Redesigning a minibinder for a bacterial FHA domain-containing protein

The starting design is a 68-residue minibinder with two helices joined by a loop, set against a bacterial FHA domain-containing protein.

Target: MTTMLTSALISLGIFSTFGGGLSLYRRFRRQSGARLPDGEPLVRQVRGASARVFVERDVLGGPKSMSINSTRADLSMSDARLVVSTHHGRVLELTRDQPGSVRCTGPRRLVIEGARQRADGPMSVRAELIVDDAERWAQEAAARLGARQIALAL

Starting binder: NEFIYYFKQDIILYKEYIKKEIKKEEEYFEYLYDEDDDNGELYYYYIEKKILEYMLYILTKIEDILDN

Structure prediction before any mutation:
């Protein structure tokens, strides 16, 4: 009984140390992917928002999808782009050329969608975030980038 | 002894967790990486895999010690 409890506490200490180190690196990756190019002023940013990310690819053999159901995301906007970054790096980049969709679906709920053509077929990404001032994010994305405030059709 | 037995079982569990994390990173990278728009993602992915592999290496060395 006591020996089993002692071993569990020690092993949890080891696991927590590894988890802490990995979490710090993943935060670094997320923050790095949200960095805007030099000379591009940051207009608005949120760090570490609760997020879900959905990816759909249309590849040989039919459409395939992947989801990241519980993650953290950084969101950075300038006059030129809106980027969403997770610990996997930059998962969305909306520009005036490909402005995608930014929708406020609740007081603190924001849905960002983008599509891109890859060599192996079309790919779409949808990020659902919990952020303060979600309506303002959607309005400014529309005004600055031309982002639509309705769901993308793809 | 009892401590070594329980501790080794937890180490085995943590190794399996790290192996699963490596596979998830490989899967996410395959789906998310865009060679035409690389903002350092390949380098950061490589480093994260090395971190995970080092954790797995450390856990393996701990397991080896417990077997002696």
């Amino acid at each position: 009984m006591t020996t089993m409890l002692t071993s569990a506490l020690i092993s949890l200490g080891i696991f927590s140390t590894f988890g802490g180190g990995l979490s710090l690196y993943r935060r670094f990756r997320r923050q790095s992917g949200a960095r805007l190019p030099d000379g591009e002023p940051l207009v608005r940013q949120v760090r570490g928002a609760s997020a879900r990310v959905f990816v759909e690819r249309d590849v040989l053999g039919g459409p395939k999808s992947m989801s990241i159901n519980s993650t953290r995301a950084d969101l950075s906007m300038s006059d030129a782009r809106l980027v969403v970054s997770t610990h996997h790096g930059r998962v969305l980049e909306l520009t005036r050329d490909q402005p995608g969709s930014v929708r406020c679906t609740g007081p603190r709920r924001l849905v960002i969608e983008g599509a891109r053509q890859r060599a192996d077929g079309p790919m779409s990404v949808r990020a659902e975030l919990i952020v303060d001032d979600a309506e303002r994010w959607a309005q400014e994305a529309a005004a600055r980038l031309g982002a639509r405030q309705i769901a993308l059709a793809l | 002894n009892e401590f070594i037995y329980y501790f080794k079982q937890d180490i085995i569990l943590y190794k399996e967790y790290i192996k699963k994390e490596i596979k998830k990173e490989e899967e996410y990278f395959e789906y998310l990486y865009d060679e035409d728009d690389d903002n350092g993602e390949l380098y950061y992915y490589y480093i994260e895999k090395k971190i995970l592999e080092y954790m797995l290496y450390i856990l393996t060395k701990i397991e080896d010690i417990l077997d002696n």

Binder helix 1 runs along target S7, S11 and F15, then reaches a strand surface around M66. The loop passes target R116 and R118, and helix 2 lies against target F18, L22, Y25, R26 and R29. All structures and effects on binding come from a prediction model, and none is measured. Each mutant is built on and compared with the working design, the best one so far.

Problem: What does D10A+E48L do to the starting binder?

Solution: Predicted affinity falls sharply, and the mutant cannot be placed reliably. Alanine cannot keep D10's hydrogen bond to target S11, nor leucine E48's salt bridges to target R26 and R29. Either loss could be responsible.

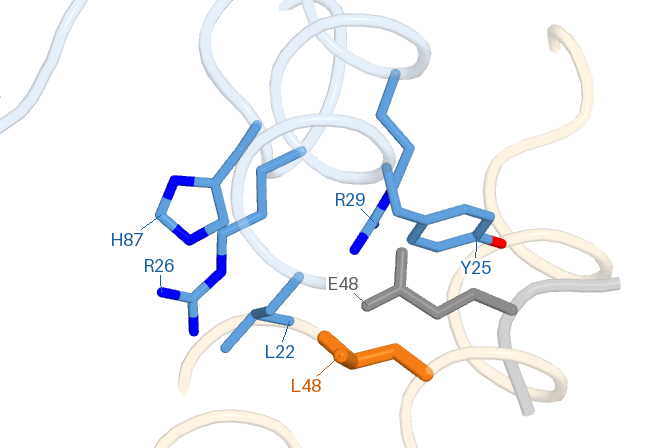
E48L near target L22, Y25, R26 and R29, with the old side chain gray, the new one orange and target residues blue. Only one of the repeated predictions is pictured each time, with dashes for its possible hydrogen bonds; the text goes by what most predictions agree on, which may be fewer bonds.

Problem: How does E2A, at the start of helix 1, fare?

Solution: Predicted affinity is essentially level. Alanine only grazes target T3, where glutamate rested, but binder F3 picks up that contact. The start remains the working design.

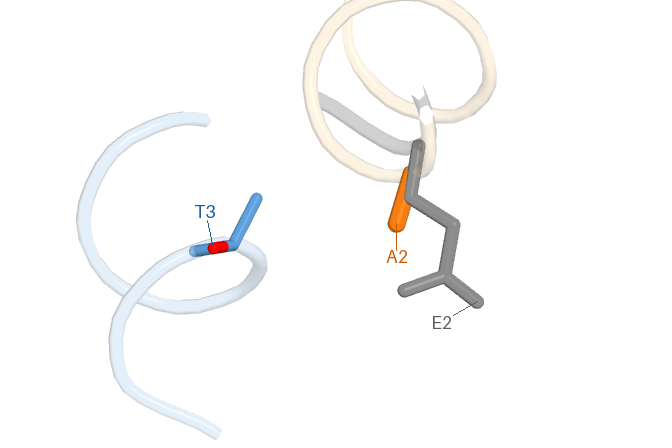
E2A beside target T3.

Problem: What follows from D34T in the loop?

Solution: The calculation disfavors it. D34 forms a salt bridge with target R116, which neutral threonine hardly reaches, and binder L32 loses target M66. The negative charge probably helps hold the loop.

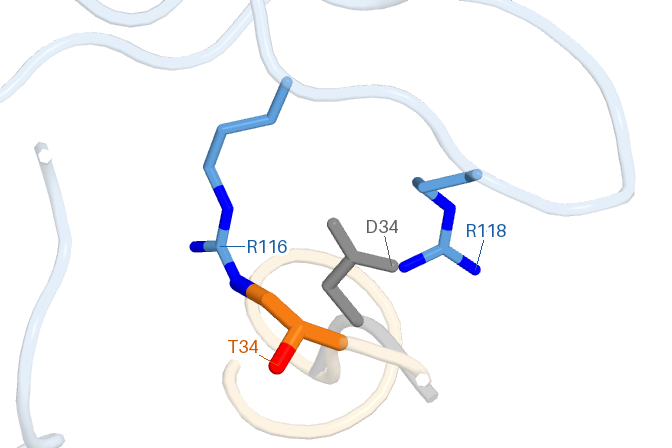
D34T with target R116 and R118.

Problem: What about E25D+E48R?

Solution: It comes out far behind in the prediction, with no trustworthy pose. Both glutamates paired with target R26 and R29. Aspartate has less reach, and an added arginine would plausibly repel that pair.

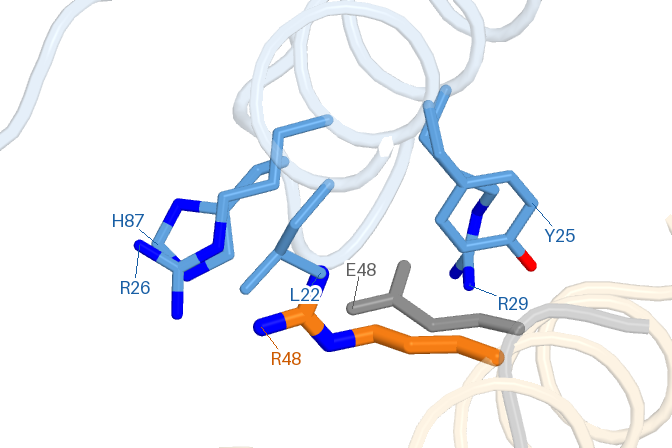
E48R with target Y25, R26 and R29.

Problem: How does helix 2 take E41K+Y44F+I47V?

Solution: The prediction is about unchanged, and the mutant is not kept. K41 rests against target R90 instead of hydrogen bonding to its backbone. Binder F44 keeps the tyrosine's contacts and V47 still meets target Y25, suggesting some latitude here.

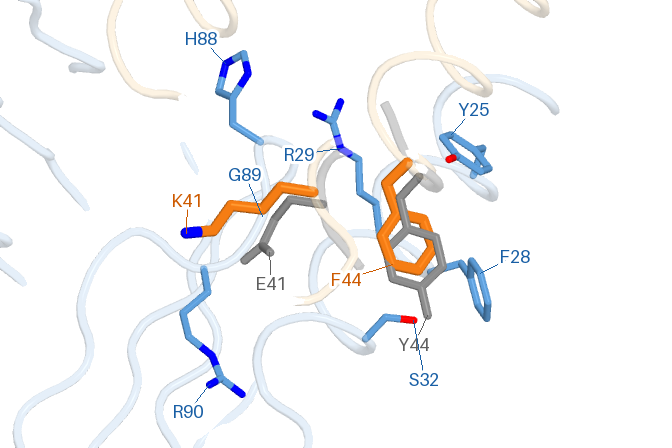
Y44F and E41K with target Y25, F28, R29, S32 and R90.

Problem: What happens when Y31F removes a hydroxyl from helix 1?

Solution: Predicted affinity rises, and this becomes the working design. The ring keeps target K64, S65 and M66 and adds V55 and R57, with a backbone hydrogen bond to R57. Without its polar tip, it seems to settle better on these strands.

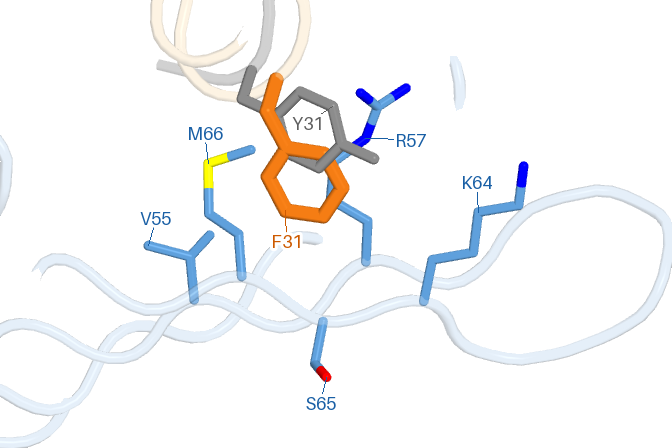
Y31F against target V55, R57, K64, S65 and M66.

Problem: Where does F29K+E41Q+E48Q land?

Solution: It is far inferior by the score, and its placement is uncertain. Binder F29 had no lasting target contact, while E41 bonded to the backbone of target R90. Q48 keeps glutamate's shape without its charge, a plausible cause, though not an isolated one.

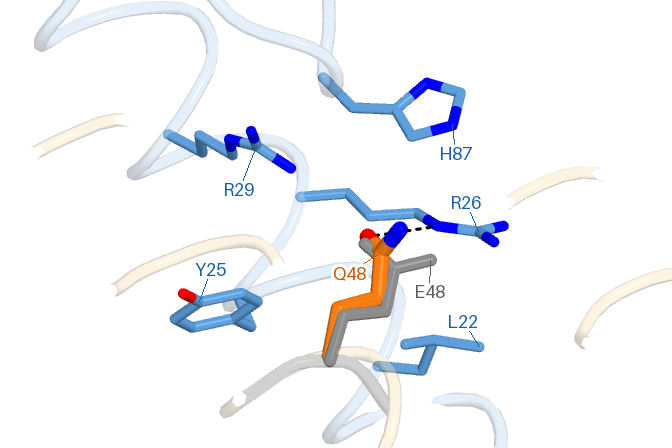
E48Q with target Y25, R26 and R29.

Problem: What is the effect of E27R+Y28F+D37V?

Solution: The calculation sees little difference, so the working design stands. The binder's new F28 adds target V55 and S67 to M66, I68 and H88, while R27 still only brushes M66. V37 removes a negative charge near target E93. These apparent gains may be offset elsewhere, as binder E25 loses its salt bridge to target R29.

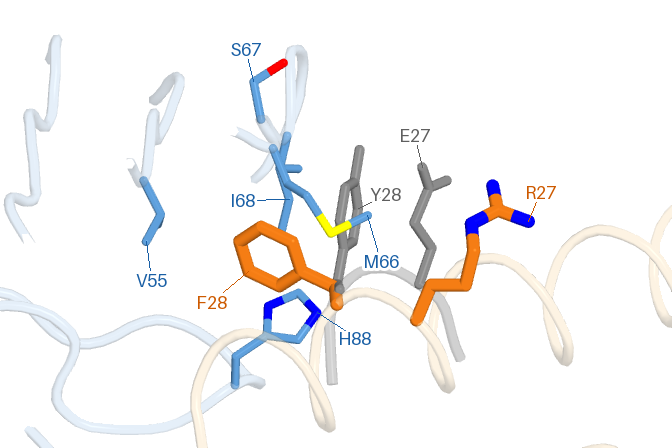
Y28F and E27R with target V55, M66, I68 and H88.

Problem: How does E25K+D34N compare?

Solution: It is predicted to destabilize the complex greatly. Binder K25 gives up target R29 and H87 for H88, and N34 scarcely touches target R118, where aspartate packed. Both remove acids near arginines, the likely cost.

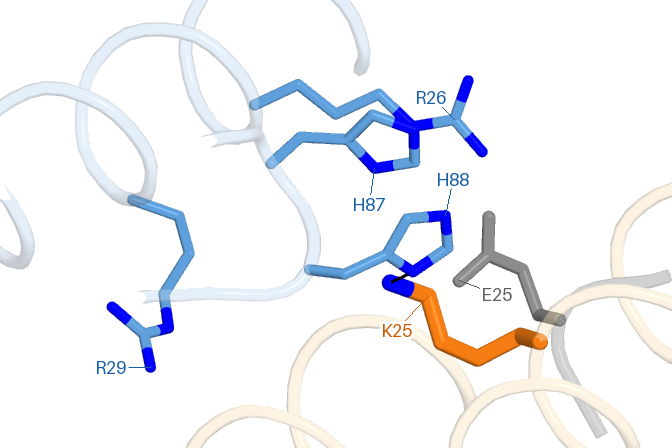
E25K with target R26, R29, H87 and H88.

Problem: What do the two tyrosines of E41Y+E48Y bring?

Solution: Predicted affinity drops steeply, and no dependable pose emerges. Bulky neutral rings replace the acids that met target R90, R26 and R29, so lost charge or crowding could be at work.

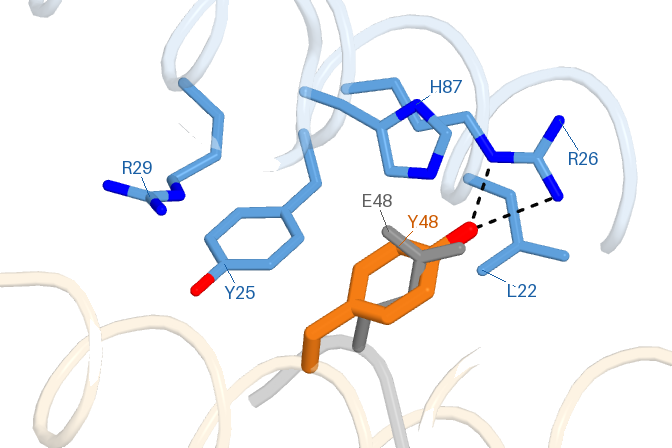
E48Y with target L22, Y25, R26 and R29.

Problem: What comes of E25K+F31D?

Solution: This mutant is inferior by the score. Binder K25 bonds to target H87 and H88 but loses the salt bridge to R29. D31 gains one to target R57 while abandoning K64, S65 and M66. The new polar contacts apparently do not repay these losses.

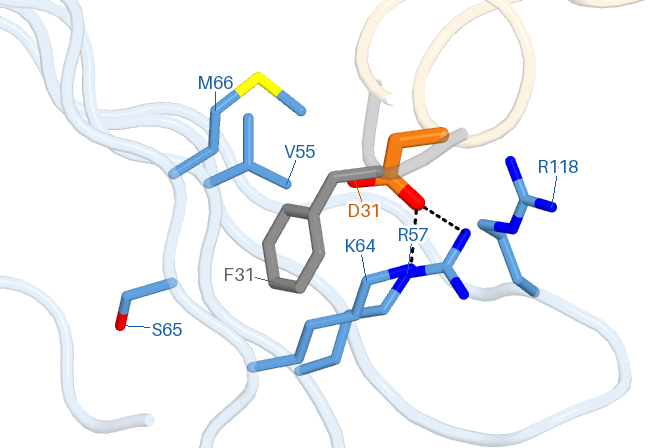
F31D with target V55, R57, M66 and R118.

Problem: How is D34Q+E41A+Y43F judged?

Solution: It is strongly disfavored by the calculation, which finds no convincing arrangement. Two acids go, D34 beside target R118 and E41 at target R90, whereas binder Y43 only skimmed target Y25. The separate effects are unknown.

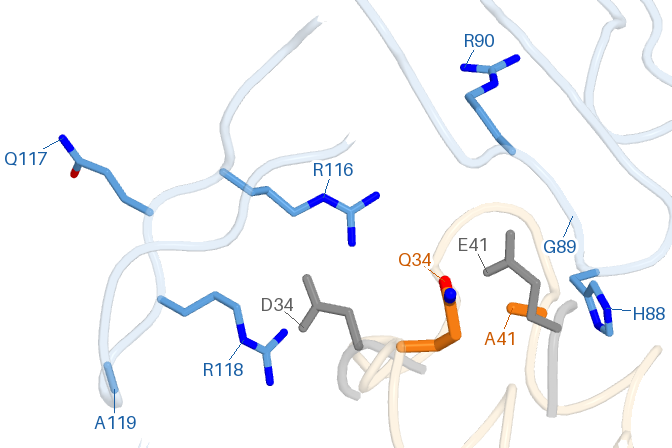
D34Q and E41A with target R90, R116 and R118.

Problem: What does E48I do alone?

Solution: Predicted affinity falls a long way. Isoleucine still touches target L22 and Y25, but the salt bridges to R26 and R29 vanish. Nonpolar contact apparently cannot replace the charge, which fits every other substitution at 48.

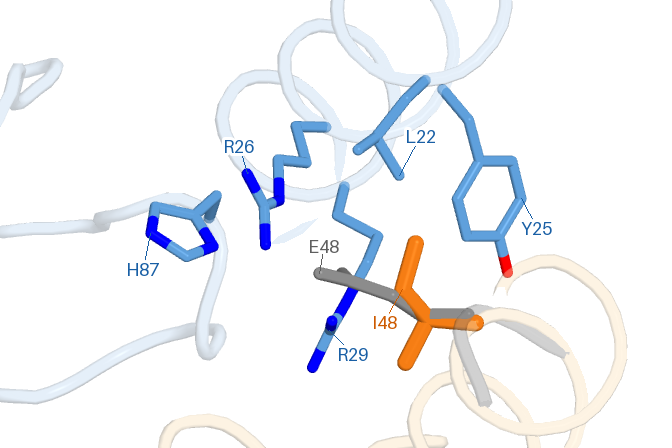
E48I with target L22, Y25, R26 and R29.

Problem: What results from E21Q+Y44Q+M55I?

Solution: It comes out ahead in the prediction and becomes the working design. Q21 swaps a salt bridge to target R26 for a hydrogen bond. Q44 trades ring packing on target S32 for a hydrogen bond, which may suit that polar residue. I55 keeps target F18 but leaves L22. No single mutation can take the credit.

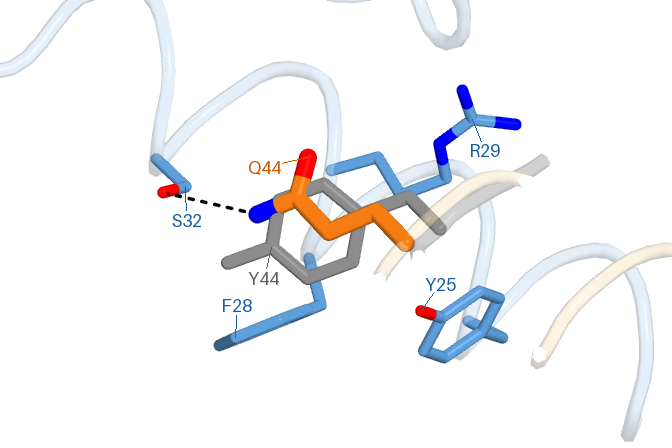
Y44Q with target Y25, F28, R29 and S32.

Problem: How does E27M+Y45W perform?

Solution: It is predicted to stabilize the complex, and both mutations are carried forward. The contacts do not explain why: binder position 27 has no persistent partner before or after, and W45, like the tyrosine, only grazes target R29.

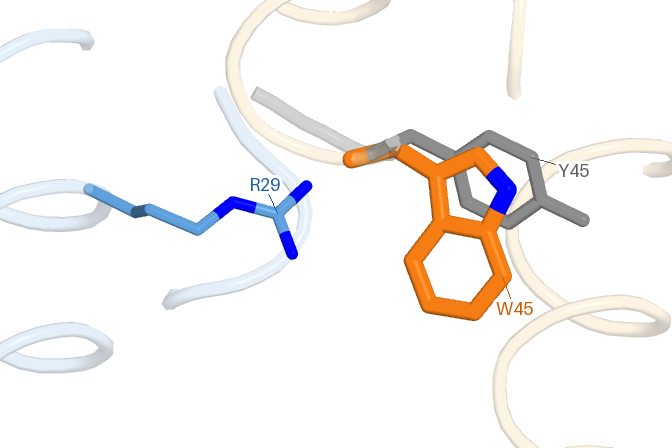
Y45W near target R29.

Problem: What does the calculation make of E2S+D36I+E41Q?

Solution: The mutant finishes far behind in the prediction. S2 still meets target T3, and I36 loses a faint touch on target A119. Q41 keeps target G89 but loses the hydrogen bond to R90, and binder F31 loses its bond to target R57. Since the E41K mutant shed the R90 bond without penalty, the cause is unclear.

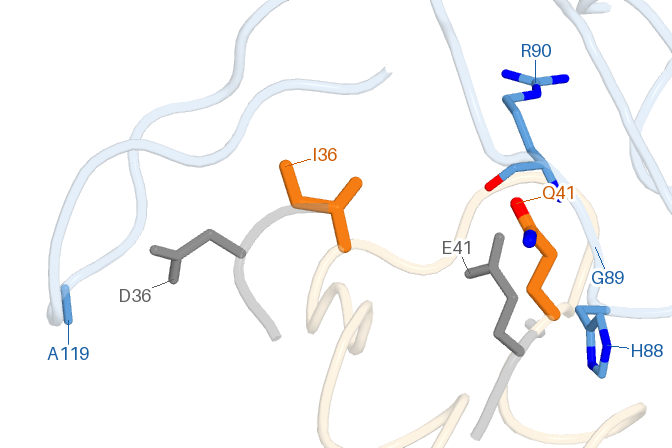
E41Q and D36I with target G89, R90 and A119.

Problem: What happens with Y14M+E25D+E48I?

Solution: Predicted affinity is much lower. Binder M14 lies against target I14, F15 and F18 but lacks tyrosine's hydrogen bond to the S11 backbone. Binder D25 keeps target R26 and H88 but loses H87. I48 forfeits both salt bridges and, given its result alone, could account for the fall.

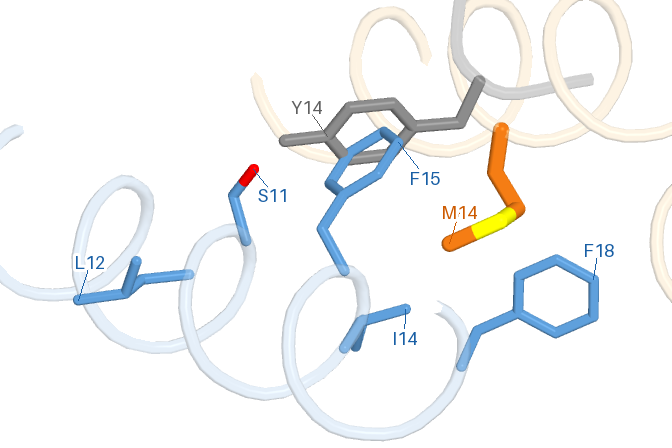
Y14M with target S11, I14, F15 and F18.

The best design overall carries E21Q+E27M+Y31F+Y44Q+Y45W+M55I. It is far superior to the start by the score, and its interface is confidently predicted.

Final binder: NEFIYYFKQDIILYKEYIKKQIKKEEMYFEFLYDEDDDNGELYQWYIEKKILEYILYILTKIEDILDN

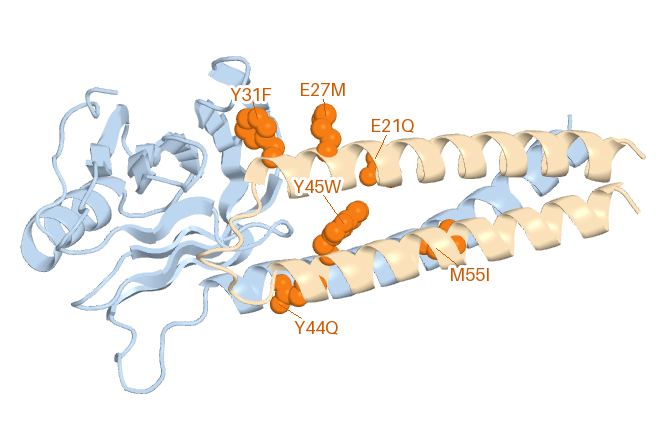
The final complex, with the target pale blue, the binder pale orange and the mutated side chains as orange spheres.

The predictions favor a binder that offers acids to this target's arginines and nonpolar side chains to its greasy patches. The clearest need is E48, facing target R26 and R29. Aspartate at 34, near target R116 and R118, is preferred to threonine, and phenylalanine at 31, over target V55 and M66, to tyrosine. Binder E25 looks worth keeping, though it was never changed alone.

In the modelled complex, binder F3 and F7 cover target I10, while D10 and Y14 hydrogen bond to target S11. Binder Y28 and L32 meet target M66 and H88, and aliphatic residues at 47, 51, 52, 55, 58 and 59 line target Y25, L22 and F18. Most of these were not tested individually. Binder positions 2, 44 and 47 appear more forgiving. The predictions argue against neutral or positive side chains at 48, and against stripping several acids from around the target's arginines at once.